# Tuning a nanobody against a Marinimicrobia BFN domain

The starting design is a 117-residue nanobody that sits against a helix and neighbouring strands of a BFN domain-containing protein from a Marinimicrobia bacterium. All structures and binding outcomes here are computed predictions, and none comes from an assay.

Target: MINVEVNKISYHPPSKGYAVLLQELGGNKQLPIVVGSNEAQAIALAYEGIEMPRPMTHDLLNEIIDSFEAKISKIIINNLSKGTFFAQVFIRTKNNTEIKIDSRPSDAIAIALKSLAPIFATK

Starting binder: QVQLQESGGGLVQAGGSLRLSCAASGSISNIYRIGWYRQAPGKQRELVAVIILEVPFYADSVKGRFTISRDNAKNTVYLQMDSLRPEDTAVYYCNARLNMDRDDAYWGQGTQVTVSS

The two are predicted to dock like this:
Amino acid sequence: MINVEVNKISYHPPSKGYAVLLQELGGNKQLPIVVGSNEAQAIALAYEGIEMPRPMTHDLLNEIIDSFEAKISKIIINNLSKGTFFAQVFIRTKNNTEIKIDSRPSDAIAIALKSLAPIFATK
Amino acid sequence: QVQLQESGGGLVQAGGSLRLSCAASGSISNIYRIGWYRQAPGKQRELVAVIILEVPFYADSVKGRFTISRDNAKNTVYLQMDSLRPEDTAVYYCNARLNMDRDDAYWGQGTQVTVSS
């Protein structure tokens, strides 16, 4: 399992979407994840710290987690098969228990960027 | 690698309009973030408007008065400035980032906008 950061978002012509490049912190490994344009925009907004006039979905999710006095402790991006990825969001509750929630990679990345949680990838 | 050239600045009375242009030396269709900053005398440079991927964003001080757009065929980004106020007086800079790396940014030389009362 490697610690990664969002390094680059670039247009991906075959899908008419975007490639989100995850870069190993302190290393050379890279993981490209192809997402739709709406998903890429959510990640970019989270990365840039831009606030919209009304809460975006990922802002609302973080506010709900905060209202239960919980924290996103990390996310993990898993490769299920070639070209298919899923994510797990780990939440530390008020009672110091850990909850694991299944998520799309794009949603997990956006939530992690907004909450400054570490991002990991397997393999 | 990207050269940016601003134009369209000048002197205008309060309530007036100006349109700034930023011509790029290469294709802007794949640029991660491109837009406008401004710097008034004695102040720090501040964001005015930016297009990130394909979505525009505005500073609160200019929302509803300024509109950013781009023409990929002309490799040009525009800032339409309406209902100008003396507080909008500044040097306006075009800025582009080819990717998310904040250190990989390109700046134009700036164009002066002066709004008289």

Numbering is sequential along each chain, not by an antibody scheme. The binder's Y32, R33, I52 and R97 surround target E48 on the helix. CDR2 lays L53 and F57 on largely nonpolar patches, while CDR3 places M100 between target residues 6 to 9 and Y47. Each step modifies the current lead, the best design so far, and changed positions are always the binder's.

## Step 1: Positions 32, 52 and 97

The changes are Y to K at position 32, I to L at 52 and R to K at 97. All three original residues touch target E48, through a hydrogen bond, packing and a salt bridge respectively. As far as predicted binding goes, the set is severely detrimental. No reliable pose emerges, so disruption around target E48 is only a guess.

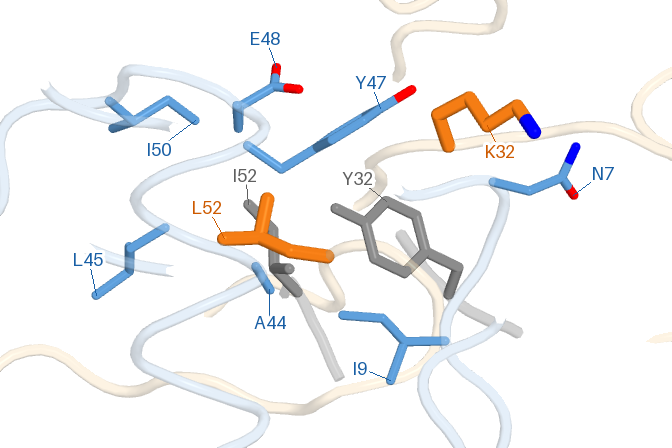
I to L at 52 and Y to K at 32 near target A44, E48 and I50, with old side chains gray, new ones orange and target residues blue. Only one of the repeated predictions is pictured each time, with dashes for its possible hydrogen bonds; the text goes by what most predictions agree on, which may be fewer bonds.

## Step 2: Position 32

Y to S at position 32 removes a ring that packs on target A44 and E48 and hydrogen-bonds to the latter. The modelled interaction loses a great deal of strength against the current lead, and the binder cannot be placed confidently. Serine keeps a hydroxyl but is probably too short to fill the space.

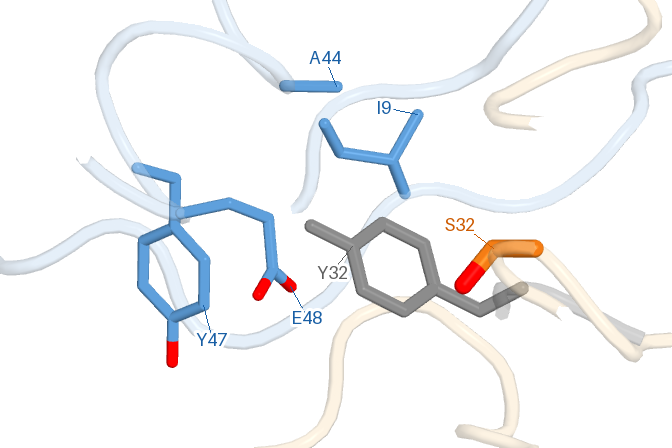
Y to S at 32, with target I9, A44, Y47 and E48.

## Step 3: Positions 57, 97 and 100

This step combines F to I at position 57, R to H at 97 and M to Y at 100. F57 covers target L45, I50 and M52, R97 pairs with target E48, and M100 lies against target residues 6 to 9 and Y47. The changes leave a much weaker predicted binder, with no dependable pose. Three separate contacts change at once, so none can be singled out.

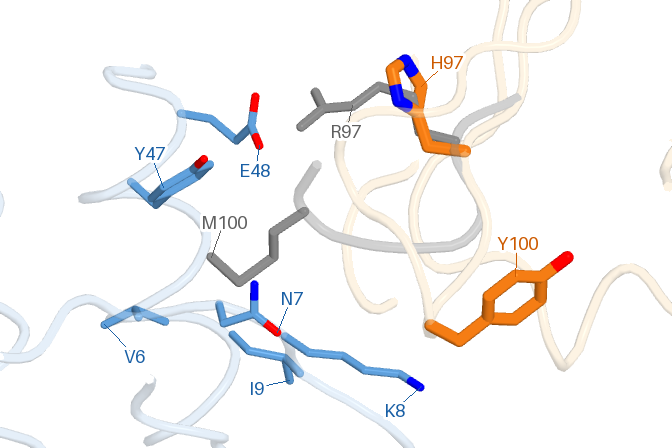
M to Y at 100 and R to H at 97, overlaid on the earlier pose near target I9, Y47 and E48.

## Step 4: Position 102

R to Y at position 102 replaces an arginine that packs on target Y47 and hydrogen-bonds to its backbone. For predicted binding, this is detrimental. The tyrosine finds no lasting contact, perhaps because a rigid ring cannot follow arginine's flexible path.

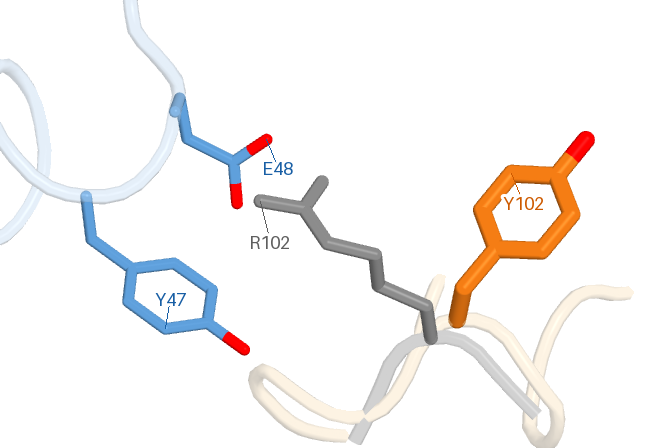
R to Y at 102, with target Y47 and E48.

## Step 5: Positions 53, 57 and 99

Next come L to R at position 53, F to S at 57 and N to S at 99. L53 nestles among target I9, Y18, A40 and Q41, F57 covers the patch around target I50, and N99 grazes target K8. Modelling suggests the binder loses much of its affinity, and its placement becomes uncertain. Putting a charge in one greasy site while emptying another is a plausible cause.

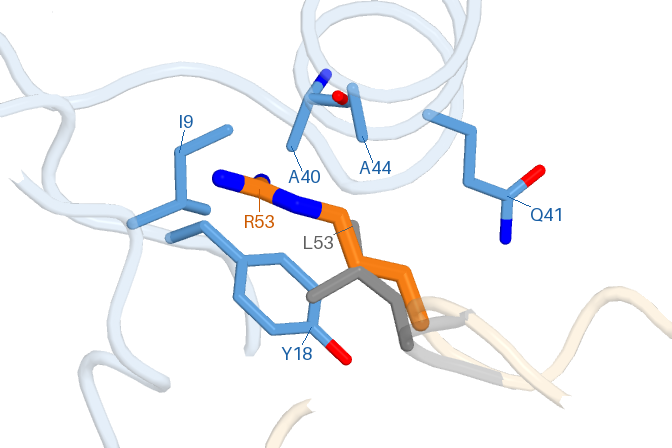
L to R at 53, overlaid on the earlier pose among target I9, Y18, A40 and Q41.

## Step 6: Position 54

E to D at position 54 shortens a side chain that hydrogen-bonds to target Y18. Against the current lead, the variant roughly ties on predicted affinity and is not kept. The aspartate only brushes target Y18, and binder M100 leaves target N7, but the backbone of binder L53 gains a hydrogen bond to target Q41. These shifts may cancel.

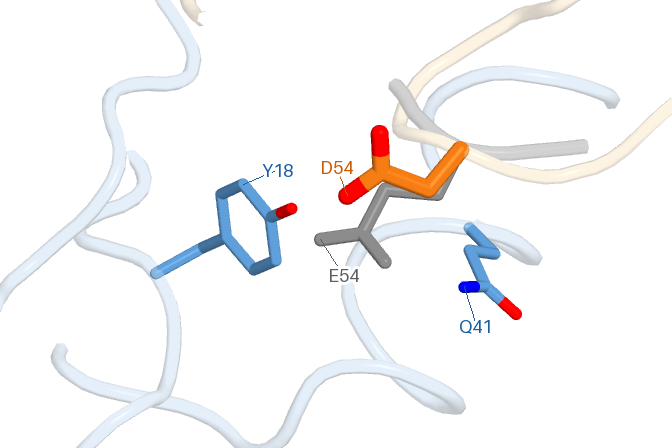
E to D at 54, with target Y18 and Q41.

## Step 7: Positions 52, 54 and 57

The changes are I to E at position 52, E to Q at 54 and F to L at 57. I52 packs on target E48 and I50, E54 bonds to target Y18, and F57 rests on target L45, I50 and M52. As far as modelled binding goes, this is highly detrimental, and no convincing pose remains. A new acid beside target E48 could be repelled, though that change is not isolated.

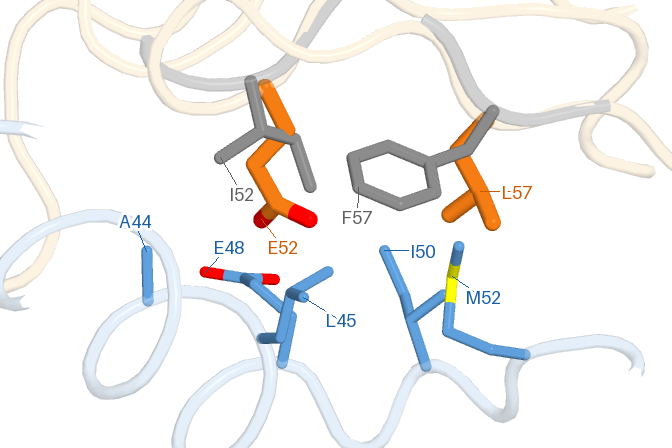
F to L at 57 and I to E at 52, overlaid on the earlier pose near target L45, E48, I50 and M52.

## Step 8: Position 33

R to H at position 33 replaces a salt-bridge partner of target E48. The predicted interaction loses strength against the current lead. Histidine hardly reaches that glutamate, and binder E54 loses its bond to target Y18. Being shorter and mostly uncharged, histidine seems to offer neither ion pairing nor useful packing.

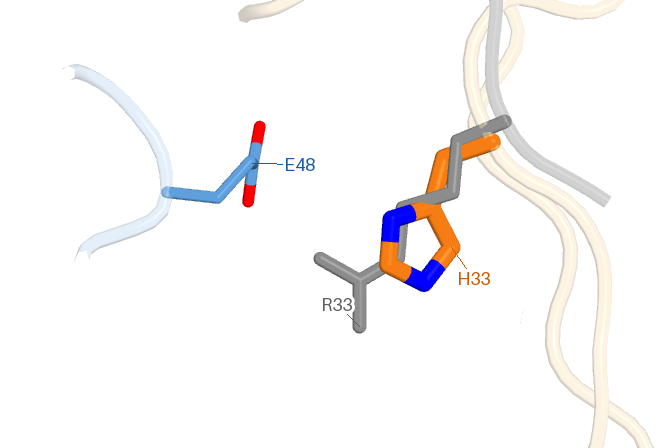
R to H at 33, with target E48.

## Step 9: Position 102

R to I at position 102 swaps the arginine on target Y47 for a branched hydrocarbon. This leaves a weaker binder in the model. Isoleucine makes no stable contact, and new packing of binder N99 on target K8 does not compensate. A long, polar side chain seems better suited here.

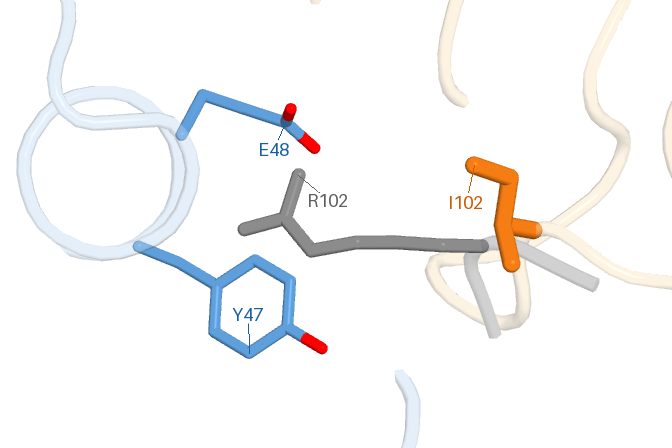
R to I at 102, with target Y47 and E48.

## Step 10: Positions 53, 57 and 97

Here the changes are L to N at position 53, F to Y at 57 and R to A at 97. The originals pack near target I9, cover target I50 and pair with target E48, respectively. For predicted binding, the trio is strongly detrimental, with no trustworthy pose. Losing leucine's packing and a salt bridge together could account for it.

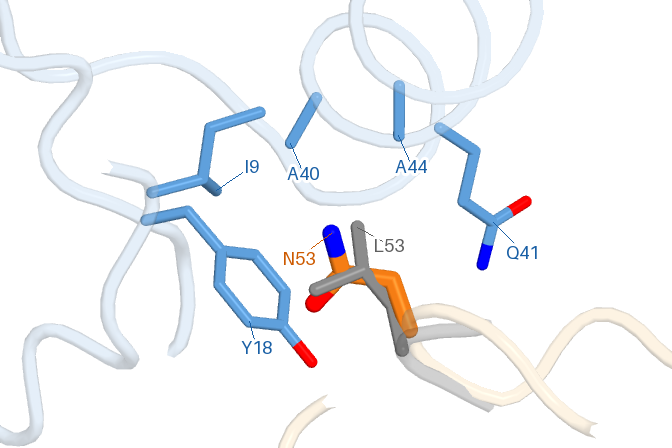
L to N at 53, overlaid on the earlier pose among target I9, Y18, A40 and Q41.

## Step 11: Position 98

L to F at position 98 enlarges a CDR3 residue with no consistent target contact. Modelling suggests the binder gains affinity, and this variant becomes the current lead. The phenylalanine only skims target K8, so contacts do not explain the gain. It might help support the loop.

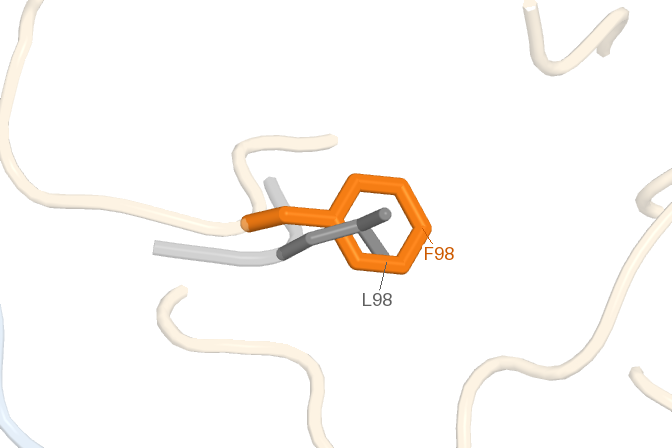
L to F at 98, with no target residue close enough to draw.

## Step 12: Positions 33, 57 and 102

This step makes R to Y at position 33, F to Y at 57 and R to K at 102. R33 pairs with target E48, F57 covers target L45, I50 and M52, and R102 holds target Y47. Against the current lead, the variant wins on predicted affinity, and all three changes carry forward.

Y33 packs on target E48 in place of the salt bridge, while K102 only grazes target Y47 and E48. Y57 keeps the ring's packing and adds a hydrogen bond to target Q41. That bond is an appealing explanation, but this step cannot apportion credit.

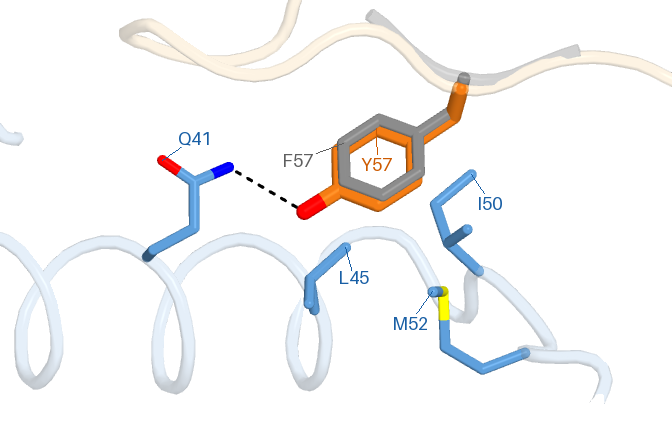
F to Y at 57, with target Q41, L45, I50 and M52.

## Step 13: Positions 33, 101 and 102

The changes are Y to S at position 33, D to N at 101 and K to R at 102. Y33 packs on target E48, while D101 and K102 lightly touch target Y47, and K102 also target E48. As far as predicted binding goes, the set is detrimental.

R102 forms a salt bridge with target E48 and N101 still grazes target Y47, but S33 loses contact. Binder Y32 also leaves target I9, and binder M100 loses a backbone bond to target N7. These losses apparently outweigh the new ion pair.

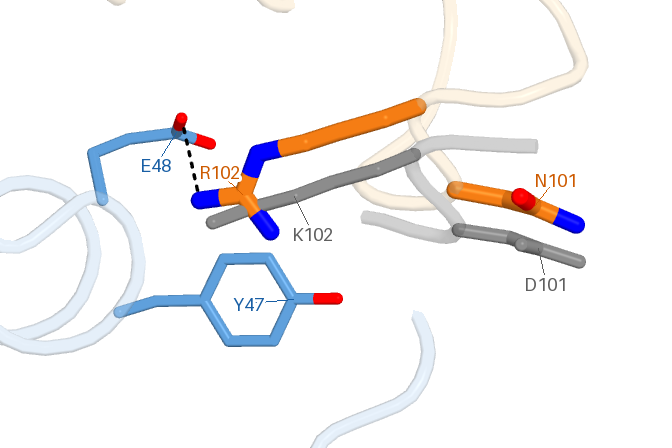
K to R at 102 and D to N at 101, with target Y47 and E48.

## Step 14: Position 101

D to N at position 101, alone, neutralizes a residue that just brushes target Y47. The modelled interaction keeps about the strength of the current lead, which stays. N101 has no persistent contact, suggesting that this charge matters little and that step 13 suffered from its other changes.

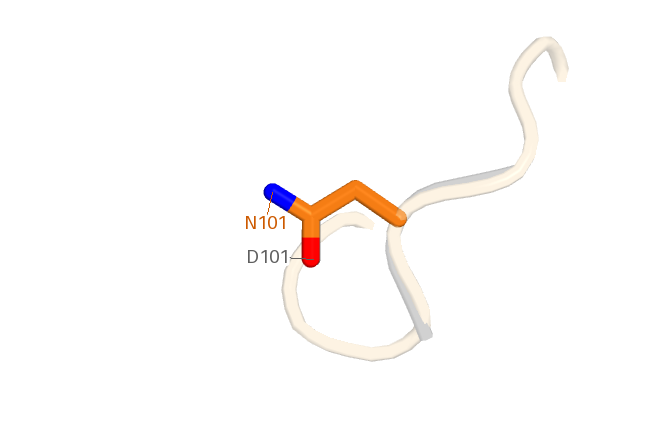
D to N at 101, with no target residue near enough to show.

## Step 15: Positions 32, 33 and 98

Next are Y to Q at position 32, Y to K at 33 and F to M at 98. Y32 touches target I9, A44 and E48, Y33 packs on target E48, and F98 skims target K8. The changes leave an about equally good predicted binder and are not adopted.

Q32 packs on target I9 and hydrogen-bonds to its backbone, K33 forms a salt bridge with target E48, and M98 makes no steady contact. Elsewhere, binder N30 and I52 gain contacts while L53, Y57 and M100 each lose some. Long polar side chains seem able to offer an alternative arrangement.

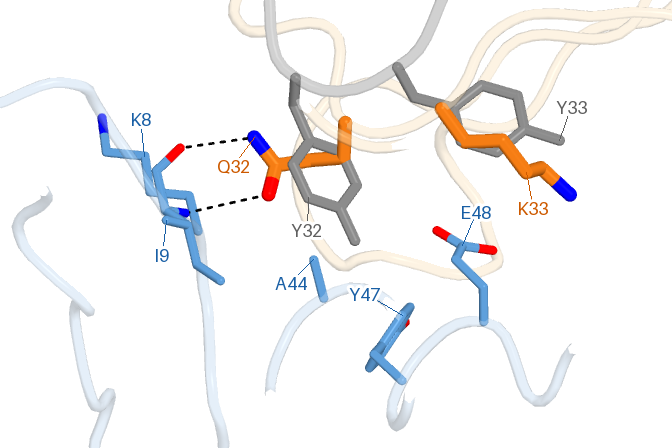
Y to Q at 32 and Y to K at 33, with target I9, A44 and E48.

## Step 16: Positions 53, 98 and 99

This step combines L to H at position 53, F to I at 98 and N to D at 99. L53 sits among target I9, Y18, A40, Q41 and A44, while F98 grazes target K8 and N99 packs on it. For predicted binding, this is very detrimental, and no credible pose results. A polar ring may fit poorly in leucine's site, though the CDR3 changes could contribute.

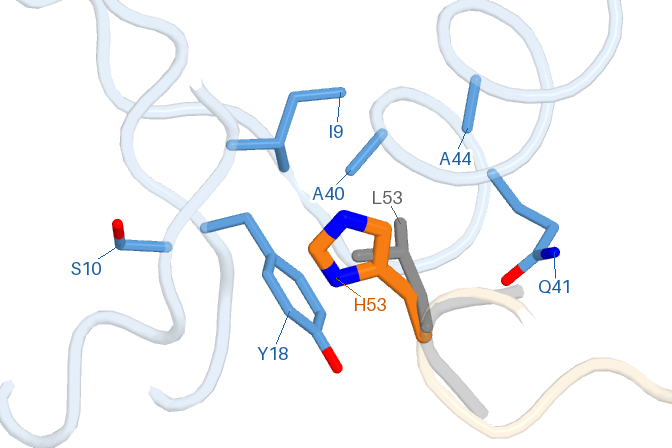
L to H at 53, overlaid on the earlier pose among target I9, Y18, A40, Q41 and A44.

## Step 17: Positions 55, 57 and 102

The changes are V to L at position 55, Y to F at 57 and K to F at 102. V55 packs on target Q41, Y57 bonds to it while covering the nonpolar patch, and K102 brushes target Y47 and E48. Modelling suggests the binder loses affinity heavily.

L55 now reaches target L45, but F57 loses both that contact and the hydrogen bond, and F102 does not engage. Binder Y32, I52 and M100 also shed contacts, hinting that the whole interface shifts.

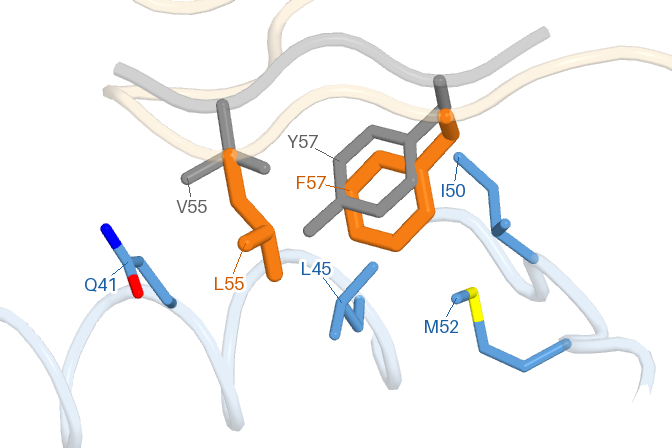
Y to F at 57 and V to L at 55, with target Q41, L45, I50 and M52.

## Step 18: Position 53

L to G at position 53 removes the side chain lodged between target I9, Y18 and the helix. Against the current lead, the variant loses badly on predicted affinity and has no well-defined pose. Glycine probably leaves a cavity and loosens the loop, which points to leucine as an anchor.

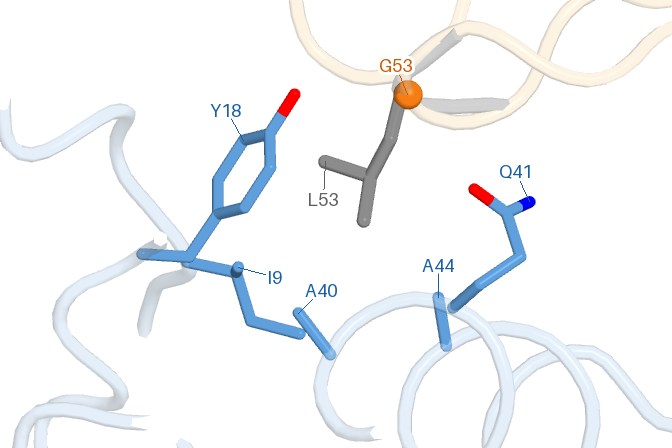
L to G at 53, overlaid on the earlier pose among target I9, Y18, A40, Q41 and A44.

## Step 19: Position 57

Y to F at position 57 removes only the hydroxyl that bonds to target Q41. As far as predicted binding goes, this is detrimental. The ring still covers target L45, I50 and M52, but the hydrogen bond disappears, along with binder I52's backbone bond to target Q41 and binder Y32's packing on target I9. The hydroxyl therefore appears to help seat the binder.

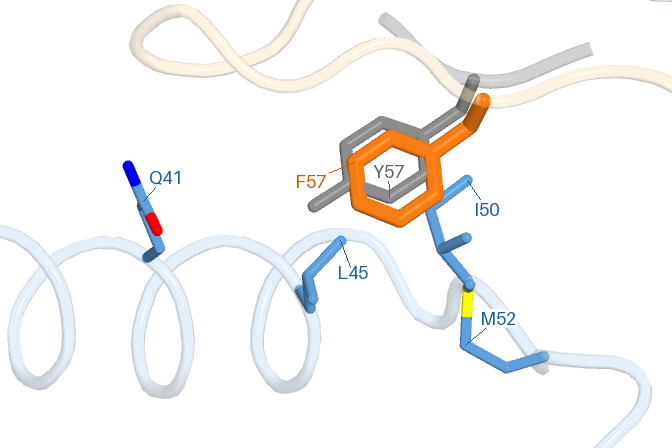
Y to F at 57, with target Q41, L45, I50 and M52.

## The best design and what this target wants

The best design comes from step 12 and carries Y33, Y57, F98 and K102. It is predicted to bind better than the start, with moderate confidence in its interface.

Final binder: QVQLQESGGGLVQAGGSLRLSCAASGSISNIYYIGWYRQAPGKQRELVAVIILEVPYYADSVKGRFTISRDNAKNTVYLQMDSLRPEDTAVYYCNARFNMDKDDAYWGQGTQVTVSS

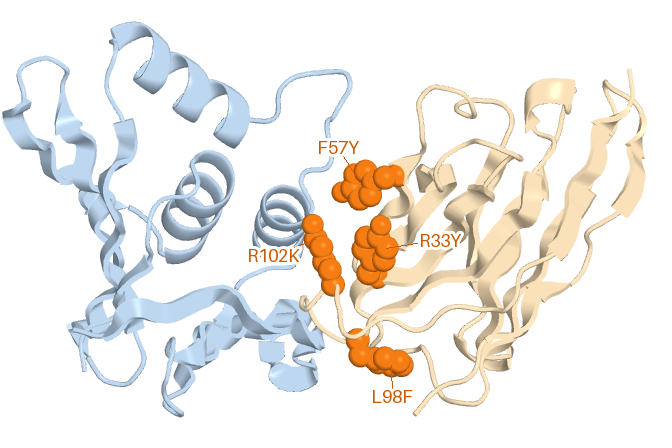
The final complex, with the target pale blue, the binder pale orange and side chains that differ from the start as orange spheres.

The predictions favor leucine at binder position 53, filling the site by target I9 and Y18, and tyrosine at 57, covering target L45, I50 and M52 while bonding to Q41. Around target E48, they favor side chains with reach: tyrosine at both 32 and 33, or glutamine and lysine as in step 15. Phenylalanine at 98 helps for unclear reasons.

Binder I52, R97 and M100 make central contacts and look worth keeping, although they were only changed in combinations. The E to D change at 54 and D to N at 101 are tolerated.

The models argue against serine at 32, histidine at 33, glycine or polar replacements at 53, and aromatic or branched nonpolar residues at 102, where the best design uses lysine. Overall, they favor well-filled nonpolar sites with a few well-placed hydrogen bonds, and an extra salt bridge does not guarantee a gain.